# Fitting a nanobody to a phage tail terminator-like protein

The target, a phage tail terminator-like protein from Enterobacterales: MSRPDITTVLEARLGEWAEGRGLQVAYDNIPFDPPGGIYLTSHDMPATPYAIDLSQRSKVFIGVYQVNVVIPAAQGRAAGKAIASQLEDLFANGTEMSGEEFSCYISTEPAQFAGIPSGTTYTIPISMNYRADVAQ

The starting nanobody: EVQLVESGGGLVQAGGSLRLSCAASGSTSRRFQQRWYRQAPGKQRELVASIISNGIANYVDSVKGRFTISRDNAENTLYLQMNSLKPEDTAVYYCWDMDLGDKVYTYWGQGTQVTVSS

Computed backbone of the complex, before any changes:
Amino acid sequence: MSRPDITTVLEARLGEWAEGRGLQVAYDNIPFDPPGGIYLTSHDMPATPYAIDLSQRSKVFIGVYQVNVVIPAAQGRAAGKAIASQLEDLFANGTEMSGEEFSCYISTEPAQFAGIPSGTTYTIPISMNYRADVAQ
Amino acid sequence: EVQLVESGGGLVQAGGSLRLSCAASGSTSRRFQQRWYRQAPGKQRELVASIISNGIANYVDSVKGRFTISRDNAENTLYLQMNSLKPEDTAVYYCWDMDLGDKVYTYWGQGTQVTVSS
């Protein structure tokens, strides 16, 4: 049983929201040239799937989705912190995202982690768990 | 139901140019992201270029400066302009499309062969 395209539905939700706010997204496994302003990075970290029936025809796919708010050092951090809070709302626990043959749900409250300074940027990570149940 | 049909492939000598087209037919809701992939014999399919709805394009290092992804919204057509072609660009080229409707839909084309002779 192959993994459904979970990364695509997560990134579709992020990308549609970000475009409406003029924010660029560095999508997972896509080359990206950072802009001069605040931008987001998208990271899907899958875990080992497991079966939920005796025939092994249905599987549960779980993992961690992380969105980083990257703030250039020359900018104040307030706008980035506001974006981070909006991302917690966007991916609130229980949020459903649908692909053609599966649905993916956010399964934990998103967690905002302490900001990380790195050279010319300051990064606020927002992490949440997801799950998708797939029938074969 | 959307169908993607690539065209514009063929045989060309090294240093030459080709322009690939990917025409979409059928009902689409909102075309959010489009990509070109390629697959050489015996290799895995690899990303070449991507473009999102706001026009921002990205390229893998091996094609930067030689290839340009673009689209014509009026014609529902995605393009890949390929210049300064090298034998290592030989592959089947596929277009890929993400459409945002009541669900997230993705579509693949059937592919078009590009062969670059030395």

The site centres on a target helix carrying small residues (Val9, Ala12, Gly15) and acidic ones (Glu16, Glu19). Nearby lie the target's Gln24–Asp33 stretch and its Ser98–Glu100 segment.

Every structure and binding outcome here comes from a model rather than a measurement. Numbering is sequential along each chain, with no antibody scheme, and residues belong to the binder unless marked as the target's. Each variant is built on and compared with the incumbent, the best design so far.

## 1. p.Tyr105Ser

Q: Does p.Tyr105Ser, in CDR3, give the target a stronger partner than the incumbent?

A: No, a weaker one is predicted. Tyrosine rests against target Glu100, and serine keeps that contact while adding a hydrogen bond. The bond probably cannot repay the loss of the ring's broad surface.

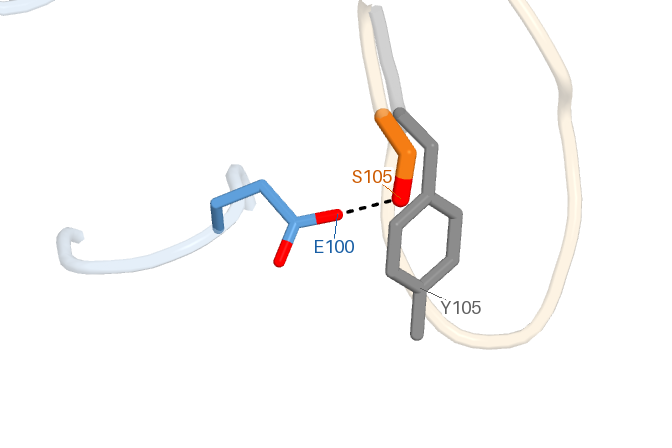
The p.Tyr105Ser edit beside target Glu100, with the old side chain gray, the new one orange and target residues blue. Only one of the repeated predictions is pictured each time, with dashes for its possible hydrogen bonds; the text counts only contacts that most of the models share.

## 2. p.Arg30Phe + p.Leu100Ser

Q: Where does p.Arg30Phe + p.Leu100Ser belong: stronger binder, weaker binder, or no change?

A: Far weaker binder, by prediction. In the incumbent, CDR1's Arg30 forms a salt bridge with target Glu19, and CDR3's Leu100 lies against target Glu16. The variant cannot be placed reliably. Losing the charge, the hydrophobic bulk or both could be responsible.

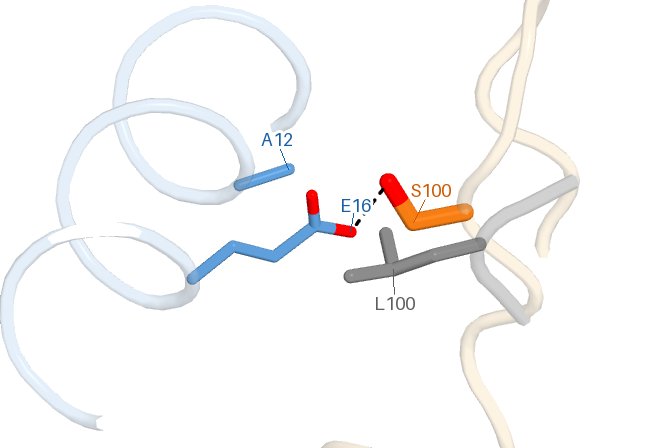
The p.Leu100Ser edit with target Ala12 and Glu16.

## 3. p.Tyr105Gly + p.Thr106Asp

Q: Is there any binding benefit from p.Tyr105Gly + p.Thr106Asp?

A: None, the pair is a large predicted liability. Tyr105 originally meets target Glu100, while its CDR3 neighbour Thr106 grazes target Thr8 and Glu100. No dependable complex emerges afterwards. Glycine may loosen the loop and aspartate may repel the acidic surface, but their effects cannot be separated.

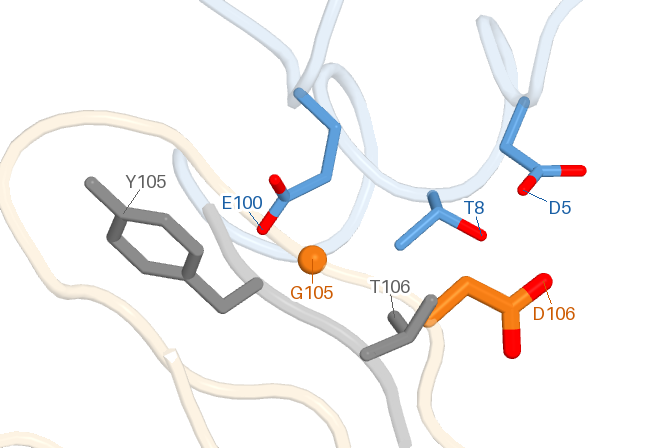
The p.Tyr105Gly + p.Thr106Asp edits with target Asp5, Thr8 and Glu100.

## 4. p.Ser53Lys

Q: Judge the p.Ser53Lys variant: does binding to the target drop?

A: Yes, predicted binding drops. Ser53 in CDR2 hydrogen-bonds to target Glu19. Lysine merely leans on that glutamate, and Arg30 loses its salt bridge to it. Despite its complementary charge, the longer side chain seems to crowd an occupied spot.

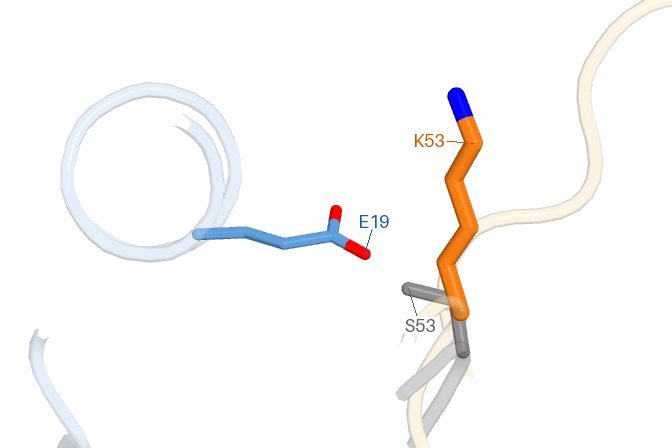
The p.Ser53Lys edit with target Glu19.

## 5. p.Val104Ile

Q: Could you say whether p.Val104Ile is a favourable change for binding?

A: No, it is modelled as unfavourable. Val104 in CDR3 sits against target Val9 and Ala12, and its backbone hydrogen-bonds to that of target Ser98. Isoleucine keeps all this, so the contacts leave the result unexplained. Perhaps space is too tight for another carbon.

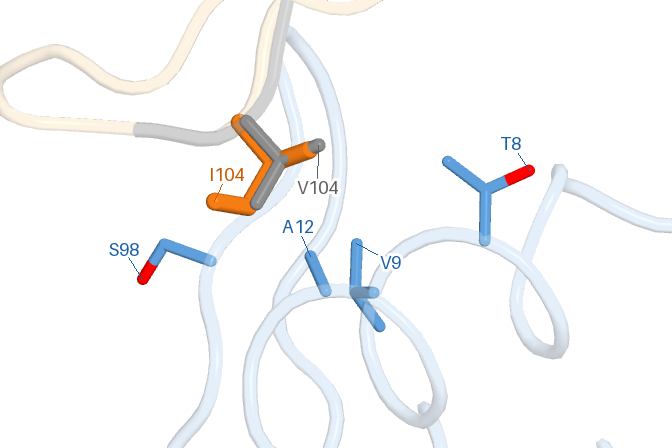
The p.Val104Ile edit with target Thr8, Val9, Ala12 and Ser98.

## 6. p.Leu100Tyr

Q: Could you check whether p.Leu100Tyr gives the target a stronger partner?

A: No, the model gives a weaker one. Tyrosine meets target Glu16 as leucine does, but the surroundings shift. Phe32 in CDR1 trades target Glu16 for target Tyr27, and Val104 gains a backbone bond with target Glu100. Meanwhile Arg30 loses its salt bridge and Met98 leaves target Ala12, suggesting that the ring disturbs the fit along the helix.

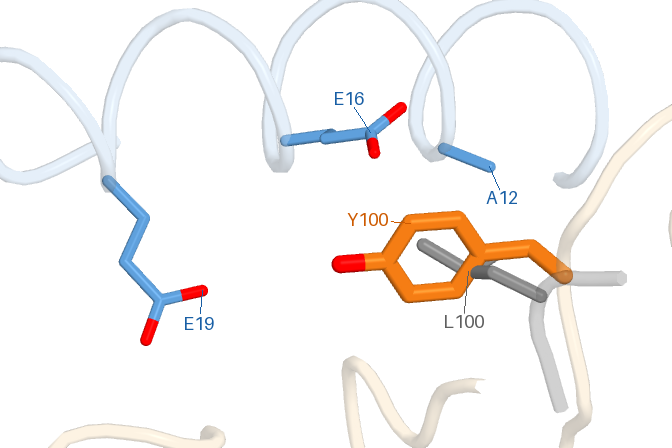
The p.Leu100Tyr edit with target Ala12, Glu16 and Glu19.

## 7. p.Arg30Tyr + p.Val104Gln

Q: Which bin takes p.Arg30Tyr + p.Val104Gln: stronger, weaker or unchanged?

A: Much weaker, as computed. The model finds no convincing arrangement, so the new contacts are unknown. Tyrosine lacks the charge that pairs Arg30 with target Glu19, and glutamine brings a polar amide where valine meets target Val9 and Ala12. Either could hurt.

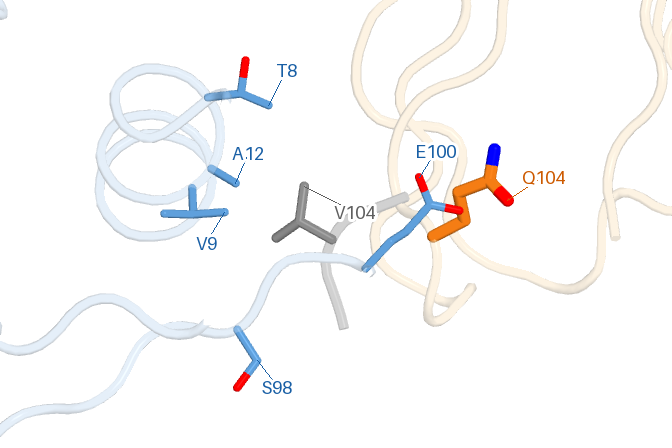
The p.Val104Gln edit, laid onto the earlier design's pose, with target Val9, Ala12 and Ser98.

## 8. p.Arg30His + p.Tyr105His

Q: Does p.Arg30His + p.Tyr105His bring any binding benefit?

A: None, it is a modelled liability. His30 only brushes target Glu16, giving up arginine's bridge to target Glu19. His105 stays against target Glu100 and adds a hydrogen bond. The lost bridge is a plausible cause, though neither edit is tested alone.

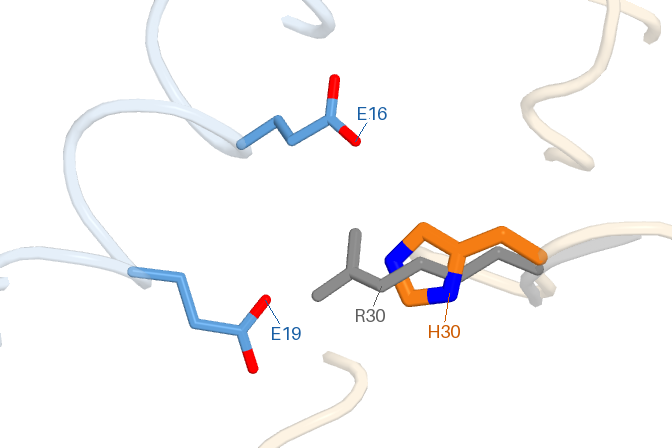
The p.Arg30His edit with target Glu16 and Glu19.

## 9. p.Tyr105Arg

Q: Consider the p.Tyr105Arg variant: does binding drop?

A: No, predicted binding holds about steady, and the incumbent stays. Like tyrosine, arginine lies against target Glu100, though it forms no salt bridge. Val104 adds a backbone bond to that same glutamate. Arginine's long chain may stand in for the ring's surface.

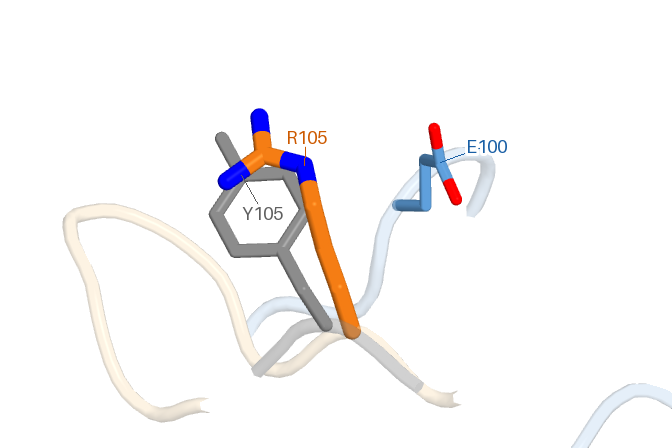
The p.Tyr105Arg edit with target Glu100.

## 10. p.Tyr105Asn

Q: Would you call p.Tyr105Asn favourable for binding?

A: No, the prediction is unfavourable. Asparagine scarcely reaches target Glu100, although Val104 again gains its backbone bond there. Taken with serine and arginine, this suggests that position 105 needs size and reach more than a small polar group.

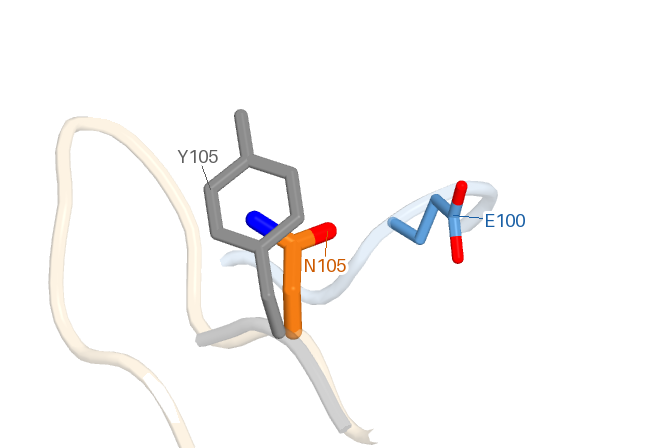
The p.Tyr105Asn edit with target Glu100.

## 11. p.Thr106Arg

Q: Does the target get a stronger partner from p.Thr106Arg?

A: No, a weaker one is expected. Threonine only skims target Thr8 and Glu100, whereas arginine reaches target Asp5 and forms a salt bridge. These contacts do not explain the decline. Possibly, ordering and desolvating a flexible, charged side chain costs more than the bridge returns.

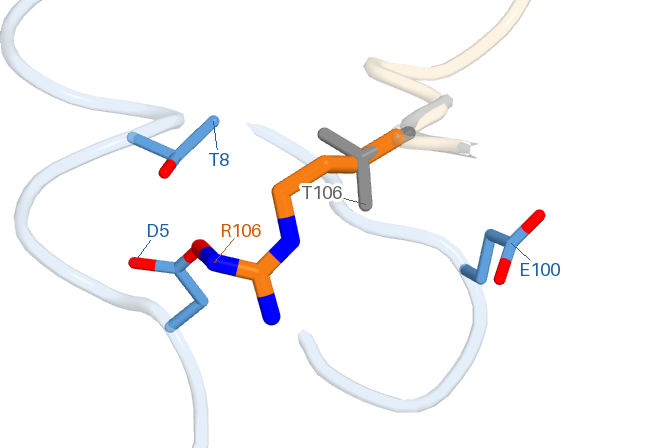
The p.Thr106Arg edit with target Asp5, Thr8 and Glu100.

## 12. p.Leu100Ile + p.Thr106Val

Q: How would you sort p.Leu100Ile + p.Thr106Val: stronger binder, weaker binder, or no change?

A: Stronger binder, by prediction, and both edits enter the incumbent. Ile100 keeps leucine's contact with target Glu16 and also meets target Ala12. Val106, like threonine, grazes target Thr8 and Glu100, and now target Asp5 too. Isoleucine's earlier branch may suit the helix surface, but neither edit can be credited alone.

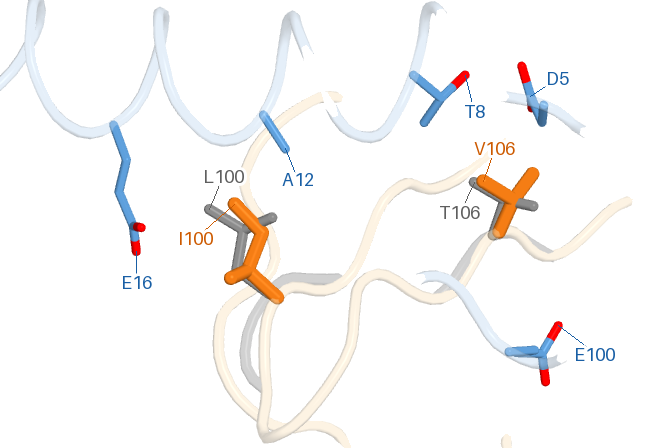
The p.Leu100Ile + p.Thr106Val edits with target Asp5, Thr8, Ala12, Glu16 and Glu100.

## 13. p.Val104Met

Q: Any binding benefit from p.Val104Met?

A: None, it is a severe predicted liability. Valine nestles against target Val9 and Ala12 with its backbone bonded to target Ser98, while the methionine variant has no trustworthy placement. Both residues are hydrophobic, so length or shape is the likelier problem.

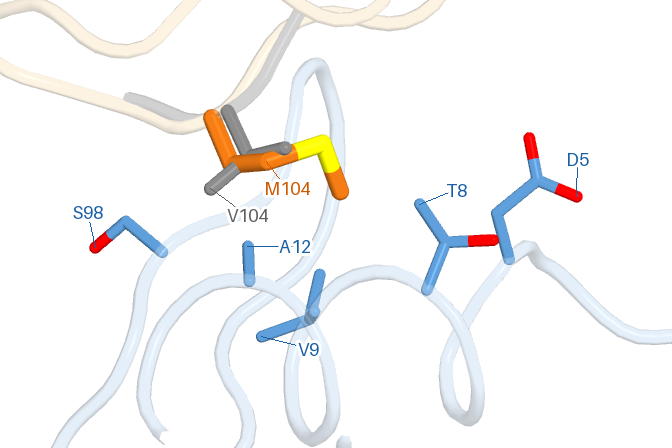
The p.Val104Met edit with target Asp5, Thr8, Val9, Ala12 and Ser98.

## 14. p.Ile52Glu

Q: Judge the p.Ile52Glu variant: does binding drop?

A: No, predicted binding climbs, and the edit joins the incumbent. Ile52 in CDR2 lightly touches target Tyr27. Glutamate makes similarly faint contact with target Val25 and Tyr27, while Asn54 parts from target Glu19. The contacts offer no clear explanation, although a partly exposed position might prefer a polar side chain.

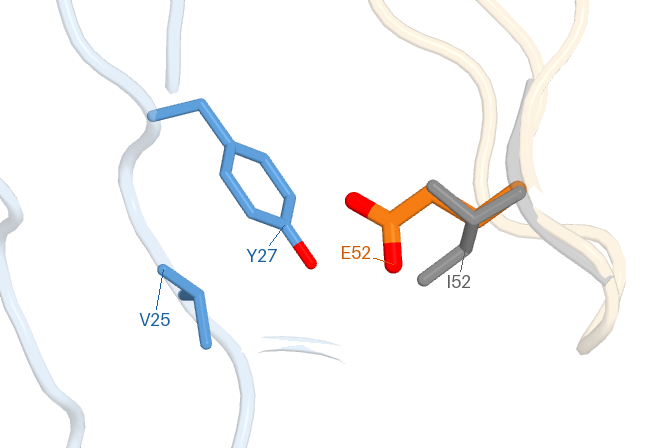
The p.Ile52Glu edit with target Val25 and Tyr27.

## 15. p.Val104Ala

Q: May I ask whether p.Val104Ala is favourable for binding?

A: No, it is strongly unfavourable in the model. Alanine keeps the backbone bond to target Ser98 and adds one to target Glu100, but loses target Val9 and Ala12. Phe32 slides from target Gly15 and Glu16 to target Glu11 and Ala12. Arg30 exchanges its bridge to target Glu19 for simple contact with target Glu16. Valine's methyl groups appear to help seat the binder on the helix.

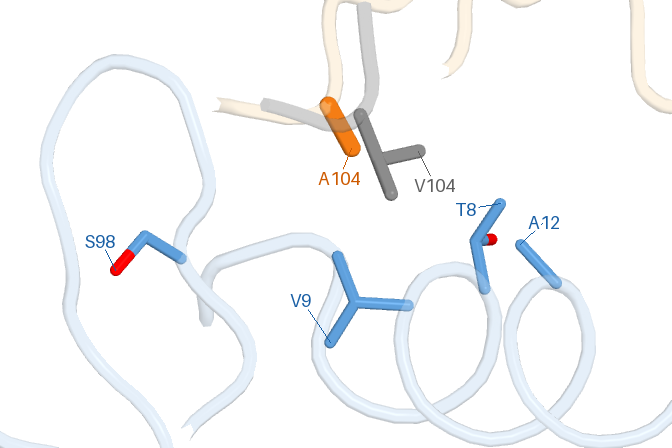
The p.Val104Ala edit with target Thr8, Val9, Ala12 and Ser98.

## 16. p.Ile100Tyr + p.Tyr105Arg

Q: Does p.Ile100Tyr + p.Tyr105Arg give the target a stronger partner than the incumbent?

A: No, a weaker one is predicted. Tyr100 retains isoleucine's contacts with target Ala12 and Glu16 and hydrogen-bonds to their backbone, while Arg105 keeps only a glancing contact with target Glu100. Phe32 slides as in variant 15 and also meets target Tyr27, and Arg30's bridge to target Glu19 breaks. The resemblance to variant 6 suggests that tyrosine's bulk contributes.

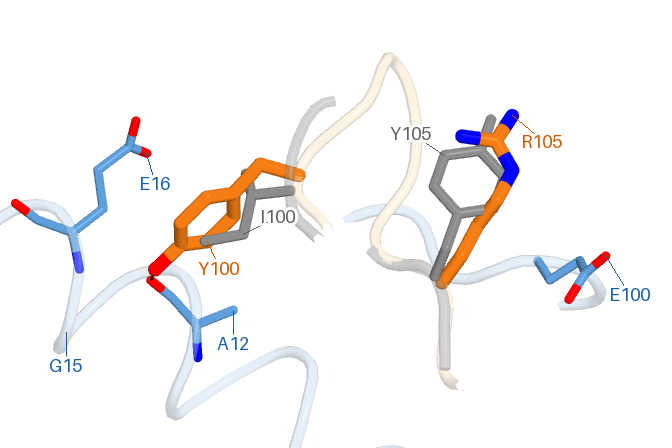
The p.Ile100Tyr + p.Tyr105Arg edits with target Ala12, Gly15, Glu16 and Glu100.

## What this target wants

The best design is variant 14, carrying p.Ile52Glu + p.Leu100Ile + p.Thr106Val. It is predicted to bind far better than the start, with a confidently modelled interface.

Its sequence: EVQLVESGGGLVQAGGSLRLSCAASGSTSRRFQQRWYRQAPGKQRELVASIESNGIANYVDSVKGRFTISRDNAENTLYLQMNSLKPEDTAVYYCWDMDIGDKVYVYWGQGTQVTVSS

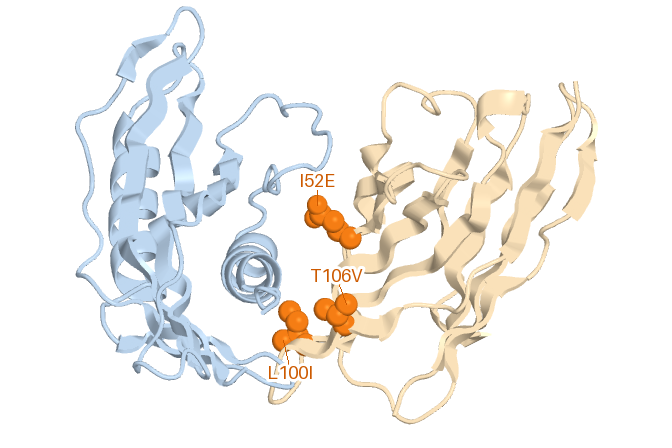
The whole final complex, with the target pale blue, the binder pale orange and side chains that differ from the start as orange spheres.

The predictions favour closely fitted hydrophobic side chains along the target helix. Valine at 104, against target Val9 and Ala12, outperforms both larger and smaller replacements. Isoleucine at 100 does well alongside valine at 106, while Phe32 and Met98 cover more of the helix.

They also favour keeping Arg30, which in the final design bridges target Glu16 and Glu19, and a small hydrogen-bond donor at 53. Position 105 prefers a large side chain, tyrosine or arginine, and position 52 prefers glutamate to isoleucine. Leu47, Ile56, Asn58 and Val60 line the target's Gln24–Asp33 stretch, and Lys64 bridges target Asp33, though none of these is tested.

The predictions argue against tyrosine at 100, small residues at 105, and edits that disturb Arg30's bridge. Adding positive charge simply because the site is acidic brings no predicted gain at 53, 105 or 106.